The starting design is a 67-residue minibinder with four helices, set against an N-acetyltransferase domain-containing protein from the Terrabacteria group. All structures and binding effects here are computed predictions, not experimental findings.

Target sequence, possibly one domain of the protein: MPIAVRFVPLPPRALEALLADDLETARTITGVRLTDWFLSDEITWLWRMRLDQIAGDPRAADWIARAAVSVPDEVVVGAGGFHGPPDEAGMVEIGYSTDPAHRRRGYARAMVTELLRWAATEPSVRTVRATISPDNKPSLATIAGFGFAHVGEQWDDVDGTELIYERPPLQA

Starting design: MKEYAIDEFVRILQKVLGKDSEEDFERIKKKILEKYDKDFLRAVLAIAYAKGIIGERAYRKMLKELE

Binder helix 3 lays R42, A46, I47 and Y49 along a helical stretch of the target carrying W45, M49, D52, Q53 and G56. Helix 4 also covers target W45 and M49 and reaches V158 in a target loop, while helix 1 sits by target G56 and D57. Each round changes the template, the best design so far. Residues are the binder's unless marked as the target's.

## Round 1: E56→G

E56, in helix 4, rests against target W45. Is E56→G worth synthesizing for tighter binding?

Prediction: Probably not; binding looks unchanged, and the template stays. G56 only grazes target D156 and V158, so the glutamate's contact with the tryptophan seems dispensable.

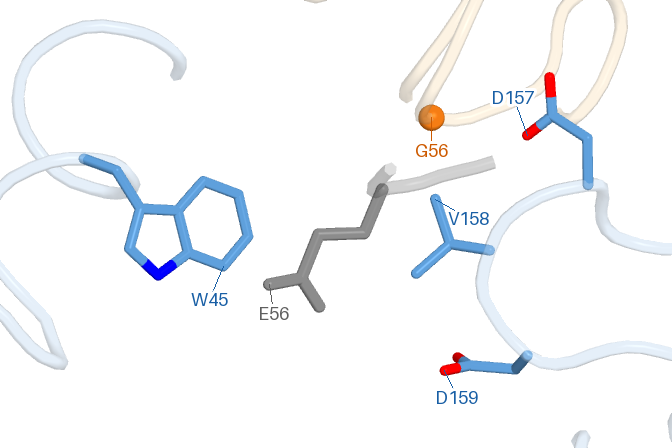
E56→G near target W45 and D157 to D159, with the old side chain gray, the new one orange and target residues blue. Here and below, any dashes link polar atoms that lie close in one sampled model; some don't hold up in repeat predictions, and the text doesn't count them.

## Round 2: Q14→F, V44→A, Y49→K

Y49 lies against target W45 and M49, while Q14 (helix 1) and V44 (helix 3) have no lasting target contact. Do Q14→F, V44→A and Y49→K make the binder less sticky?

Prediction: Yes, far less sticky, with no reliable bound position. A charge in place of an aromatic ring plausibly suits those nonpolar neighbours poorly, though the other changes may contribute.

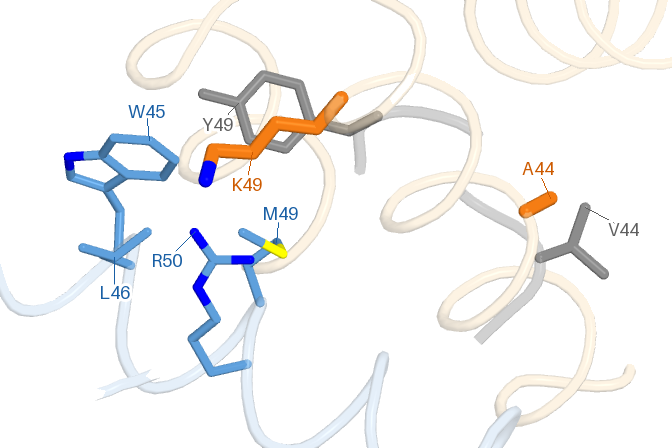
Y49→K and V44→A, laid onto the template's pose near target W45, L46, M49 and R50.

## Round 3: I6→N, A50→S, A58→I

I6 (helix 1) meets target G56, A50 (helix 3) brushes target Q53 and H83, and A58 (helix 4) brushes target V158. After I6→N, A50→S and A58→I, does the binder bind more or less avidly?

Prediction: Much less avidly, it seems, and its placement is uncertain. Added polarity at 6 or 50, or bulk at 58, could be responsible.

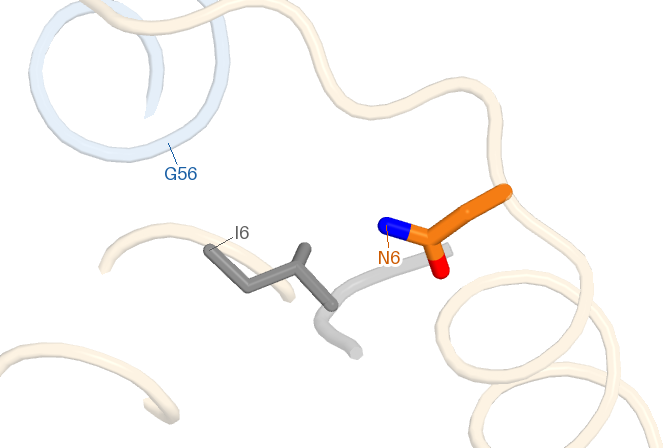
I6→N, laid onto the template's pose beside target G56.

## Round 4: A5→T

A5, in helix 1, has no regular partner on the target. Would the binder bind better or worse after A5→T?

Prediction: Far worse, apparently, with no convincing complex. Contacts do not explain this, although branched threonine generally suits helices less well than alanine.

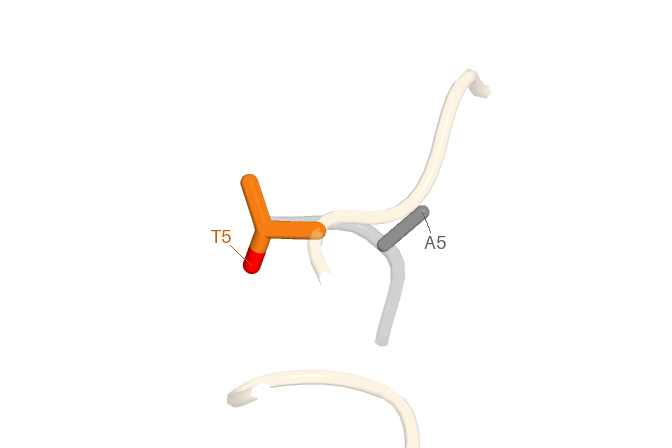
A5→T, laid onto the template's pose, with no target residue close enough to draw.

## Round 5: A43→K, E56→A, R60→I

A43 (helix 3) skims target D52 and G56, while E56 and R60 (helix 4) lean on target W45. For tighter binding, is a variant with A43→K, E56→A and R60→I worth making?

Prediction: No, it probably binds far worse, and it finds no dependable position. Since position 56 tolerates glycine, crowding by K43 or loss of the long arginine at 60 is the likelier cause.

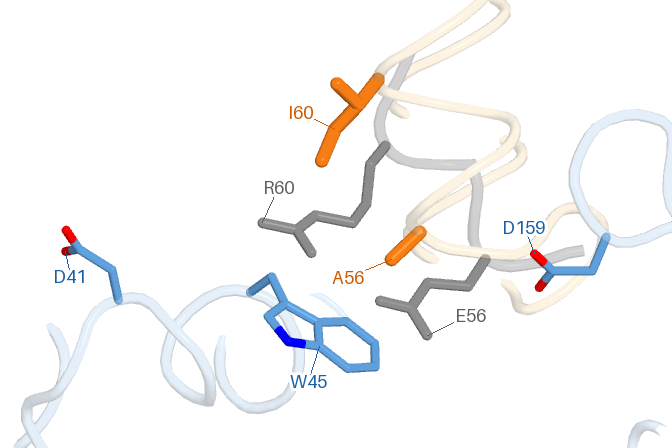
E56→A and R60→I near target D41, W45 and D159.

## Round 6: Y49→K, G55→Y, E56→R

Y49 covers target W45 and M49, loop residue G55 grazes target D156, and E56 meets target W45. Is the binder less sticky with Y49→K, G55→Y and E56→R?

Prediction: Yes, much less sticky, and no clear bound arrangement emerges. Lysine at 49 is again a suspect, but replacing a flexible glycine could also strain the loop.

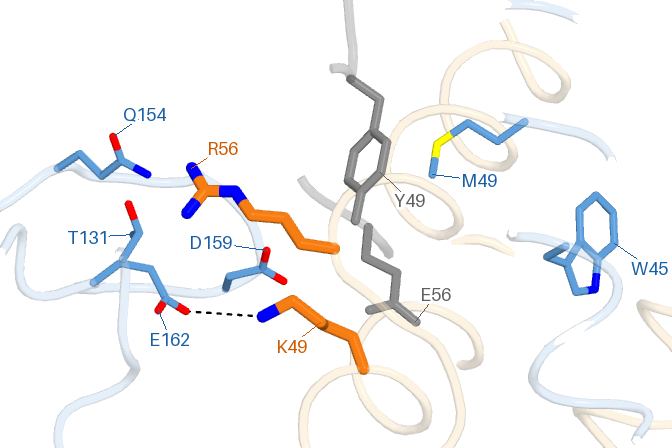
E56→R and Y49→K with target residues including W45, M49 and D159.

## Round 7: D37→G

D37 sits in a loop without consistently touching the target. Does the binder hold on more or less avidly after D37→G?

Prediction: Far less avidly, it seems, with no trustworthy placement. No lost contact accounts for this; glycine may loosen the loop leading into helix 3.

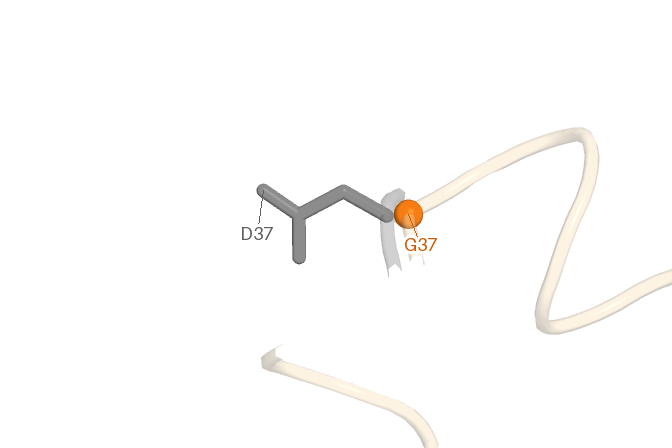
D37→G, laid onto the template's pose, with no target residue close enough to draw.

## Round 8: A46→S

A46, in helix 3, nestles among target M49, D52 and Q53. Would binding be better or worse after A46→S?

Prediction: Much worse, apparently, and the binder cannot be placed reliably. Serine adds only a hydroxyl, but burying that group without a hydrogen-bond partner could be costly in a snug site.

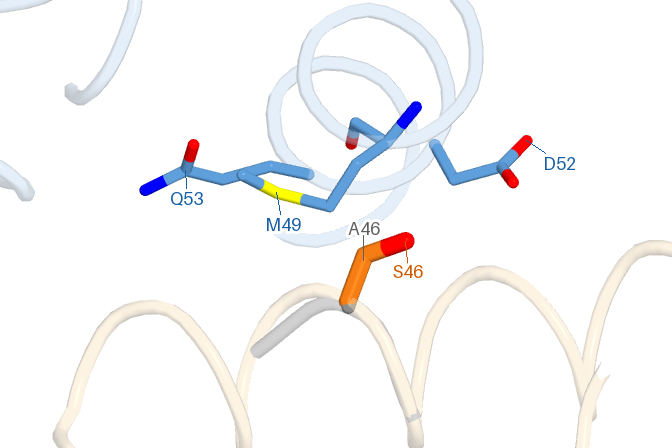
A46→S, laid onto the template's pose among target M49, D52 and Q53.

## Round 9: A58→G

A58, in helix 4, lightly touches target V158. Is A58→G worth synthesizing to tighten binding?

Prediction: Probably not; binding looks about the same, and the starting design remains the template. G58 keeps no regular target contact, suggesting that the alanine's methyl group adds little here.

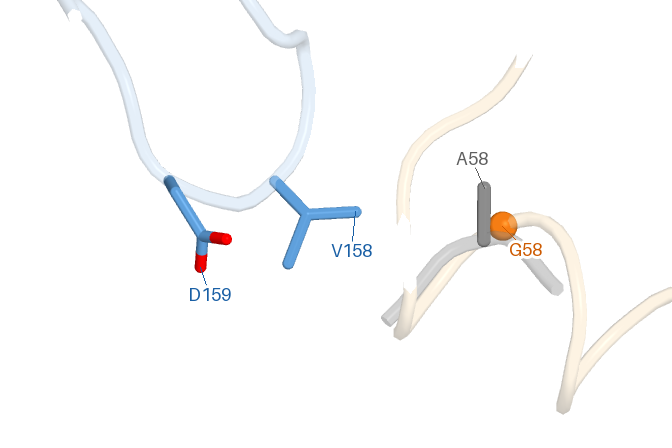
A58→G beside target V158 and D159.

## Round 10: L17→G

L17 lies in the loop after helix 1, with no lasting target contact. Does L17→G make the binder less sticky?

Prediction: No, it becomes stickier, and this variant is the new template. G17 does not engage the target either, but E3 no longer sits close to the like-charged target D57, and I6 leaves target G56. A more flexible loop may let helix 1 resettle and ease that repulsion.

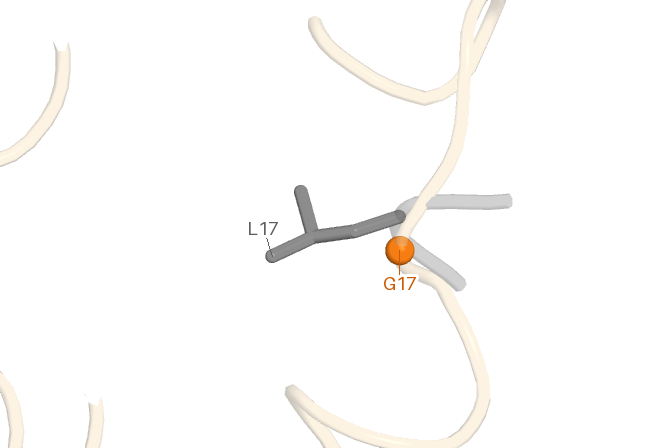
L17→G, with no target residue close enough to draw.

## Round 11: E34→A, K35→L, Y49→R

E34 and K35, in helix 2, lack regular target partners, while Y49 rests on target W45 and M49. After E34→A, K35→L and Y49→R, is binding more or less avid?

Prediction: Far less avid, it seems. The binder shifts, and R49 keeps target M49 but loses target W45, while A34 and L35 gain no contacts. Losing the ring is a likely cause, though it is not isolated here.

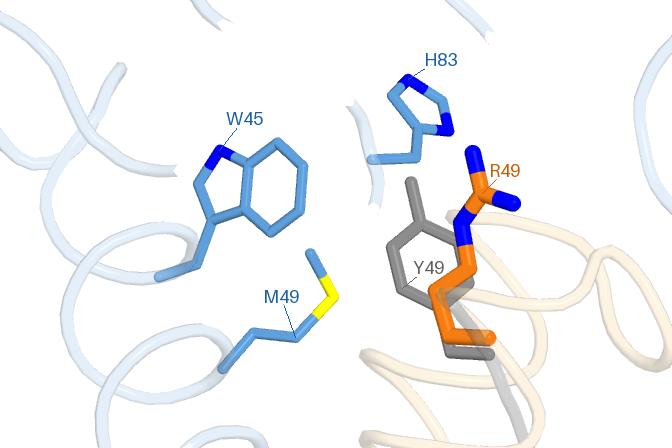
Y49→R near target W45, M49 and H83.

## Round 12: Y49→K

The template's Y49 spans target W45 and M49. Would the binder bind better or worse with Y49→K alone?

Prediction: Far worse, apparently. The binder shifts, and K49 retains only target M49. This one change is enough to do the damage, probably because a flexible, charged chain cannot replace a flat ring against tryptophan.

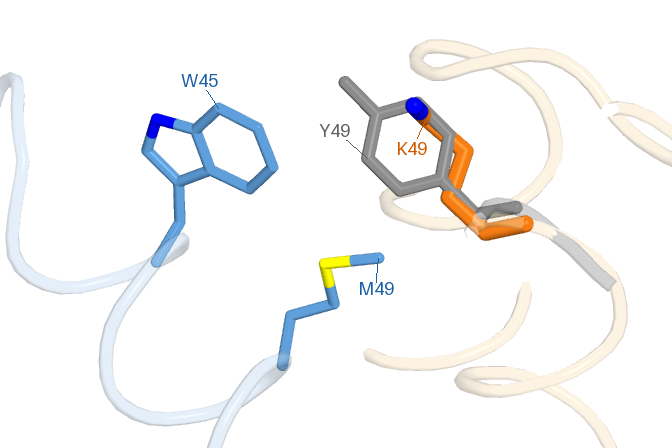
Y49→K beside target W45 and M49.

## Round 13: E3→R, S21→V, Y49→F

E3 (helix 1) skims target G56 and P58, S21 (helix 2) has no regular target contact, and Y49 covers target W45 and M49. Is combining E3→R, S21→V and Y49→F worthwhile for tighter binding?

Prediction: Yes, likely worth it, and all three enter the template. R3 lies against target D57 and forms a salt bridge with it, though it also nears the positive target R59. F49 keeps both of the tyrosine's contacts, so the hydroxyl seems unnecessary.

V21 rests on target D156, and its backbone hydrogen-bonds to target D157. The backbones of G18 and D20 now bond to that residue too, despite the like charge of D20. Charge pairing and this new hold on the target loop may both help, but no single change can take the credit.

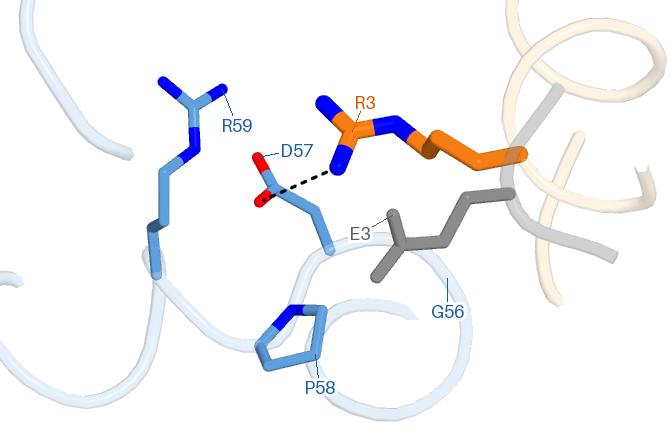
E3→R near target G56, D57, P58 and R59.

## Round 14: K19→H

Loop residue K19 brushes target W155 and D157. With K19→H, does the binder become less sticky?

Prediction: Yes, far less sticky, with no dependable bound position. Such light contacts hardly explain the loss, but lysine's positive charge may complement the acidic target loop in a way that mostly neutral histidine cannot.

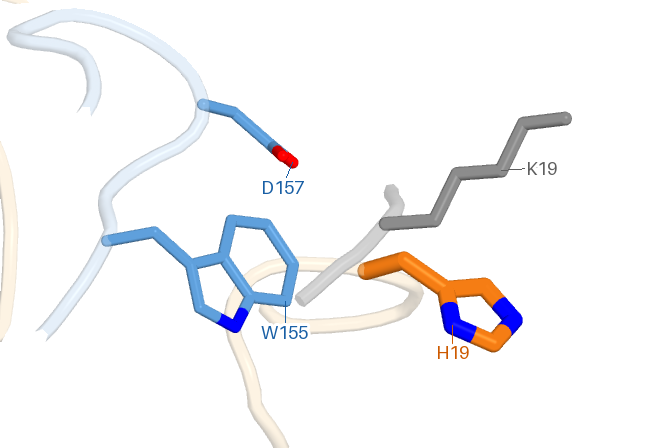
K19→H beside target W155 and D157.

## Round 15: I47→N

I47, in helix 3, presses against target Q53 and G56. Does the binder bind more or less avidly after I47→N?

Prediction: Less avidly, it seems. N47 keeps target Q53, which A50 now also meets, but loses target G56. Isoleucine probably covers the exposed backbone at that glycine better than polar asparagine does.

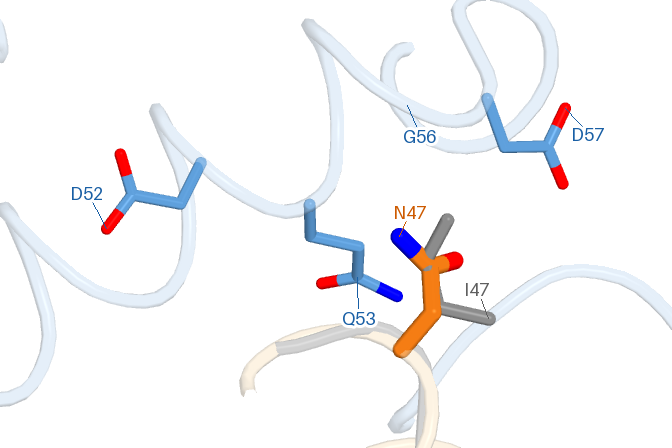
I47→N near target D52, Q53, G56 and D57.

## Round 16: Y4→E

Y4, in helix 1, makes no lasting contact with the target. Would binding be better or worse after Y4→E?

Prediction: Better, and the change joins the template. E4 has no regular target partner either, so contacts do not explain the gain. A negative charge near the start of a helix may stabilize it.

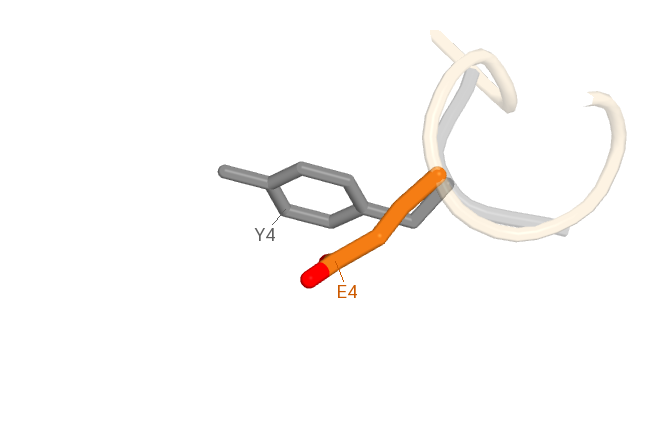
Y4→E, with no target residue close enough to draw.

## Round 17: A46→Y

A46 is tucked against target M49, D52 and Q53. Is A46→Y worth synthesizing for a tighter hold?

Prediction: No, it probably binds far worse, and no convincing complex forms. Tyrosine is likely too large. Together with the serine result, this suggests a site for something both small and nonpolar.

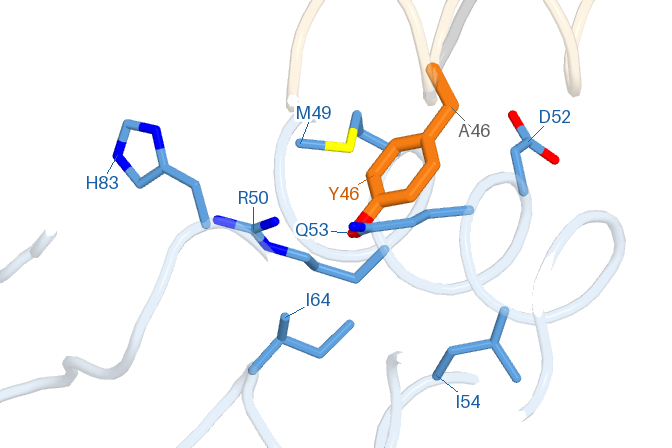
A46→Y, laid onto the template's pose among target residues including M49, D52 and Q53.

## Round 18: E22→V

E22, in helix 2, just reaches target V158. Does E22→V leave the binder less sticky?

Prediction: No, about equally sticky, so the template stays. V22 still only grazes target V158. M1 now meets target A55 and I6 regains target G56, but these contacts seem to add little.

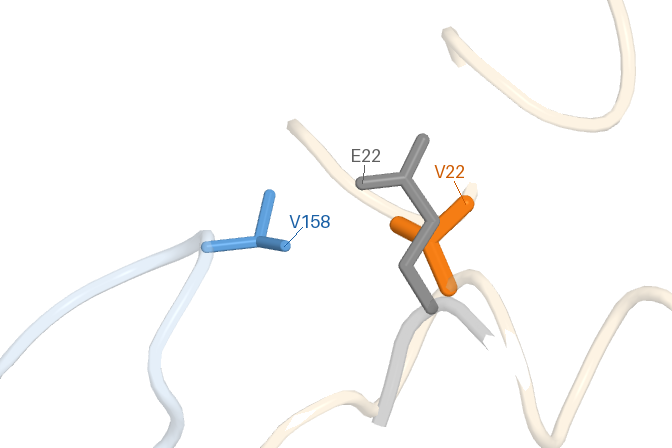
E22→V beside target V158.

## What the predictions favor

The best design is the round 16 variant, carrying E3→R, Y4→E, L17→G, S21→V and Y49→F. It is predicted to bind far better than the starting design, with a confidently modelled interface.

Final design: MKREAIDEFVRILQKVGGKDVEEDFERIKKKILEKYDKDFLRAVLAIAFAKGIIGERAYRKMLKELE

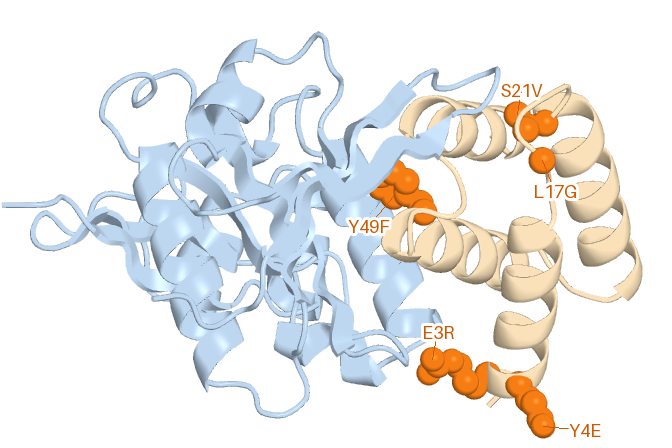
The final complex, with the target pale blue, the binder pale orange and side chains that differ from the start as orange spheres.

The predictions favor a close, largely nonpolar fit along the target's helical stretch: an aromatic ring at binder position 49 against target W45 and M49, a small alanine at 46, and a hydrophobic side chain at 47 over target Q53 and G56. R42, Y59 and R60 complete this surface.

The favored design also holds the target's acidic loop, largely through backbone hydrogen bonds, from positions 18, 20 and 21 to target D157 and from 56 to 58 to target D159. Near this loop, lysine is preferred to histidine at 19. Valine at 21 and arginine at 3, opposite target D57, are favored as a set with F49. Glycine at 17 and glutamate at 4 appear to help indirectly.

The predictions argue against a positive charge at 49, polarity or bulk at 46, and a polar side chain at 47. They also discourage threonine at 5 and glycine at 37, so a position outside the interface is not automatically safe to change.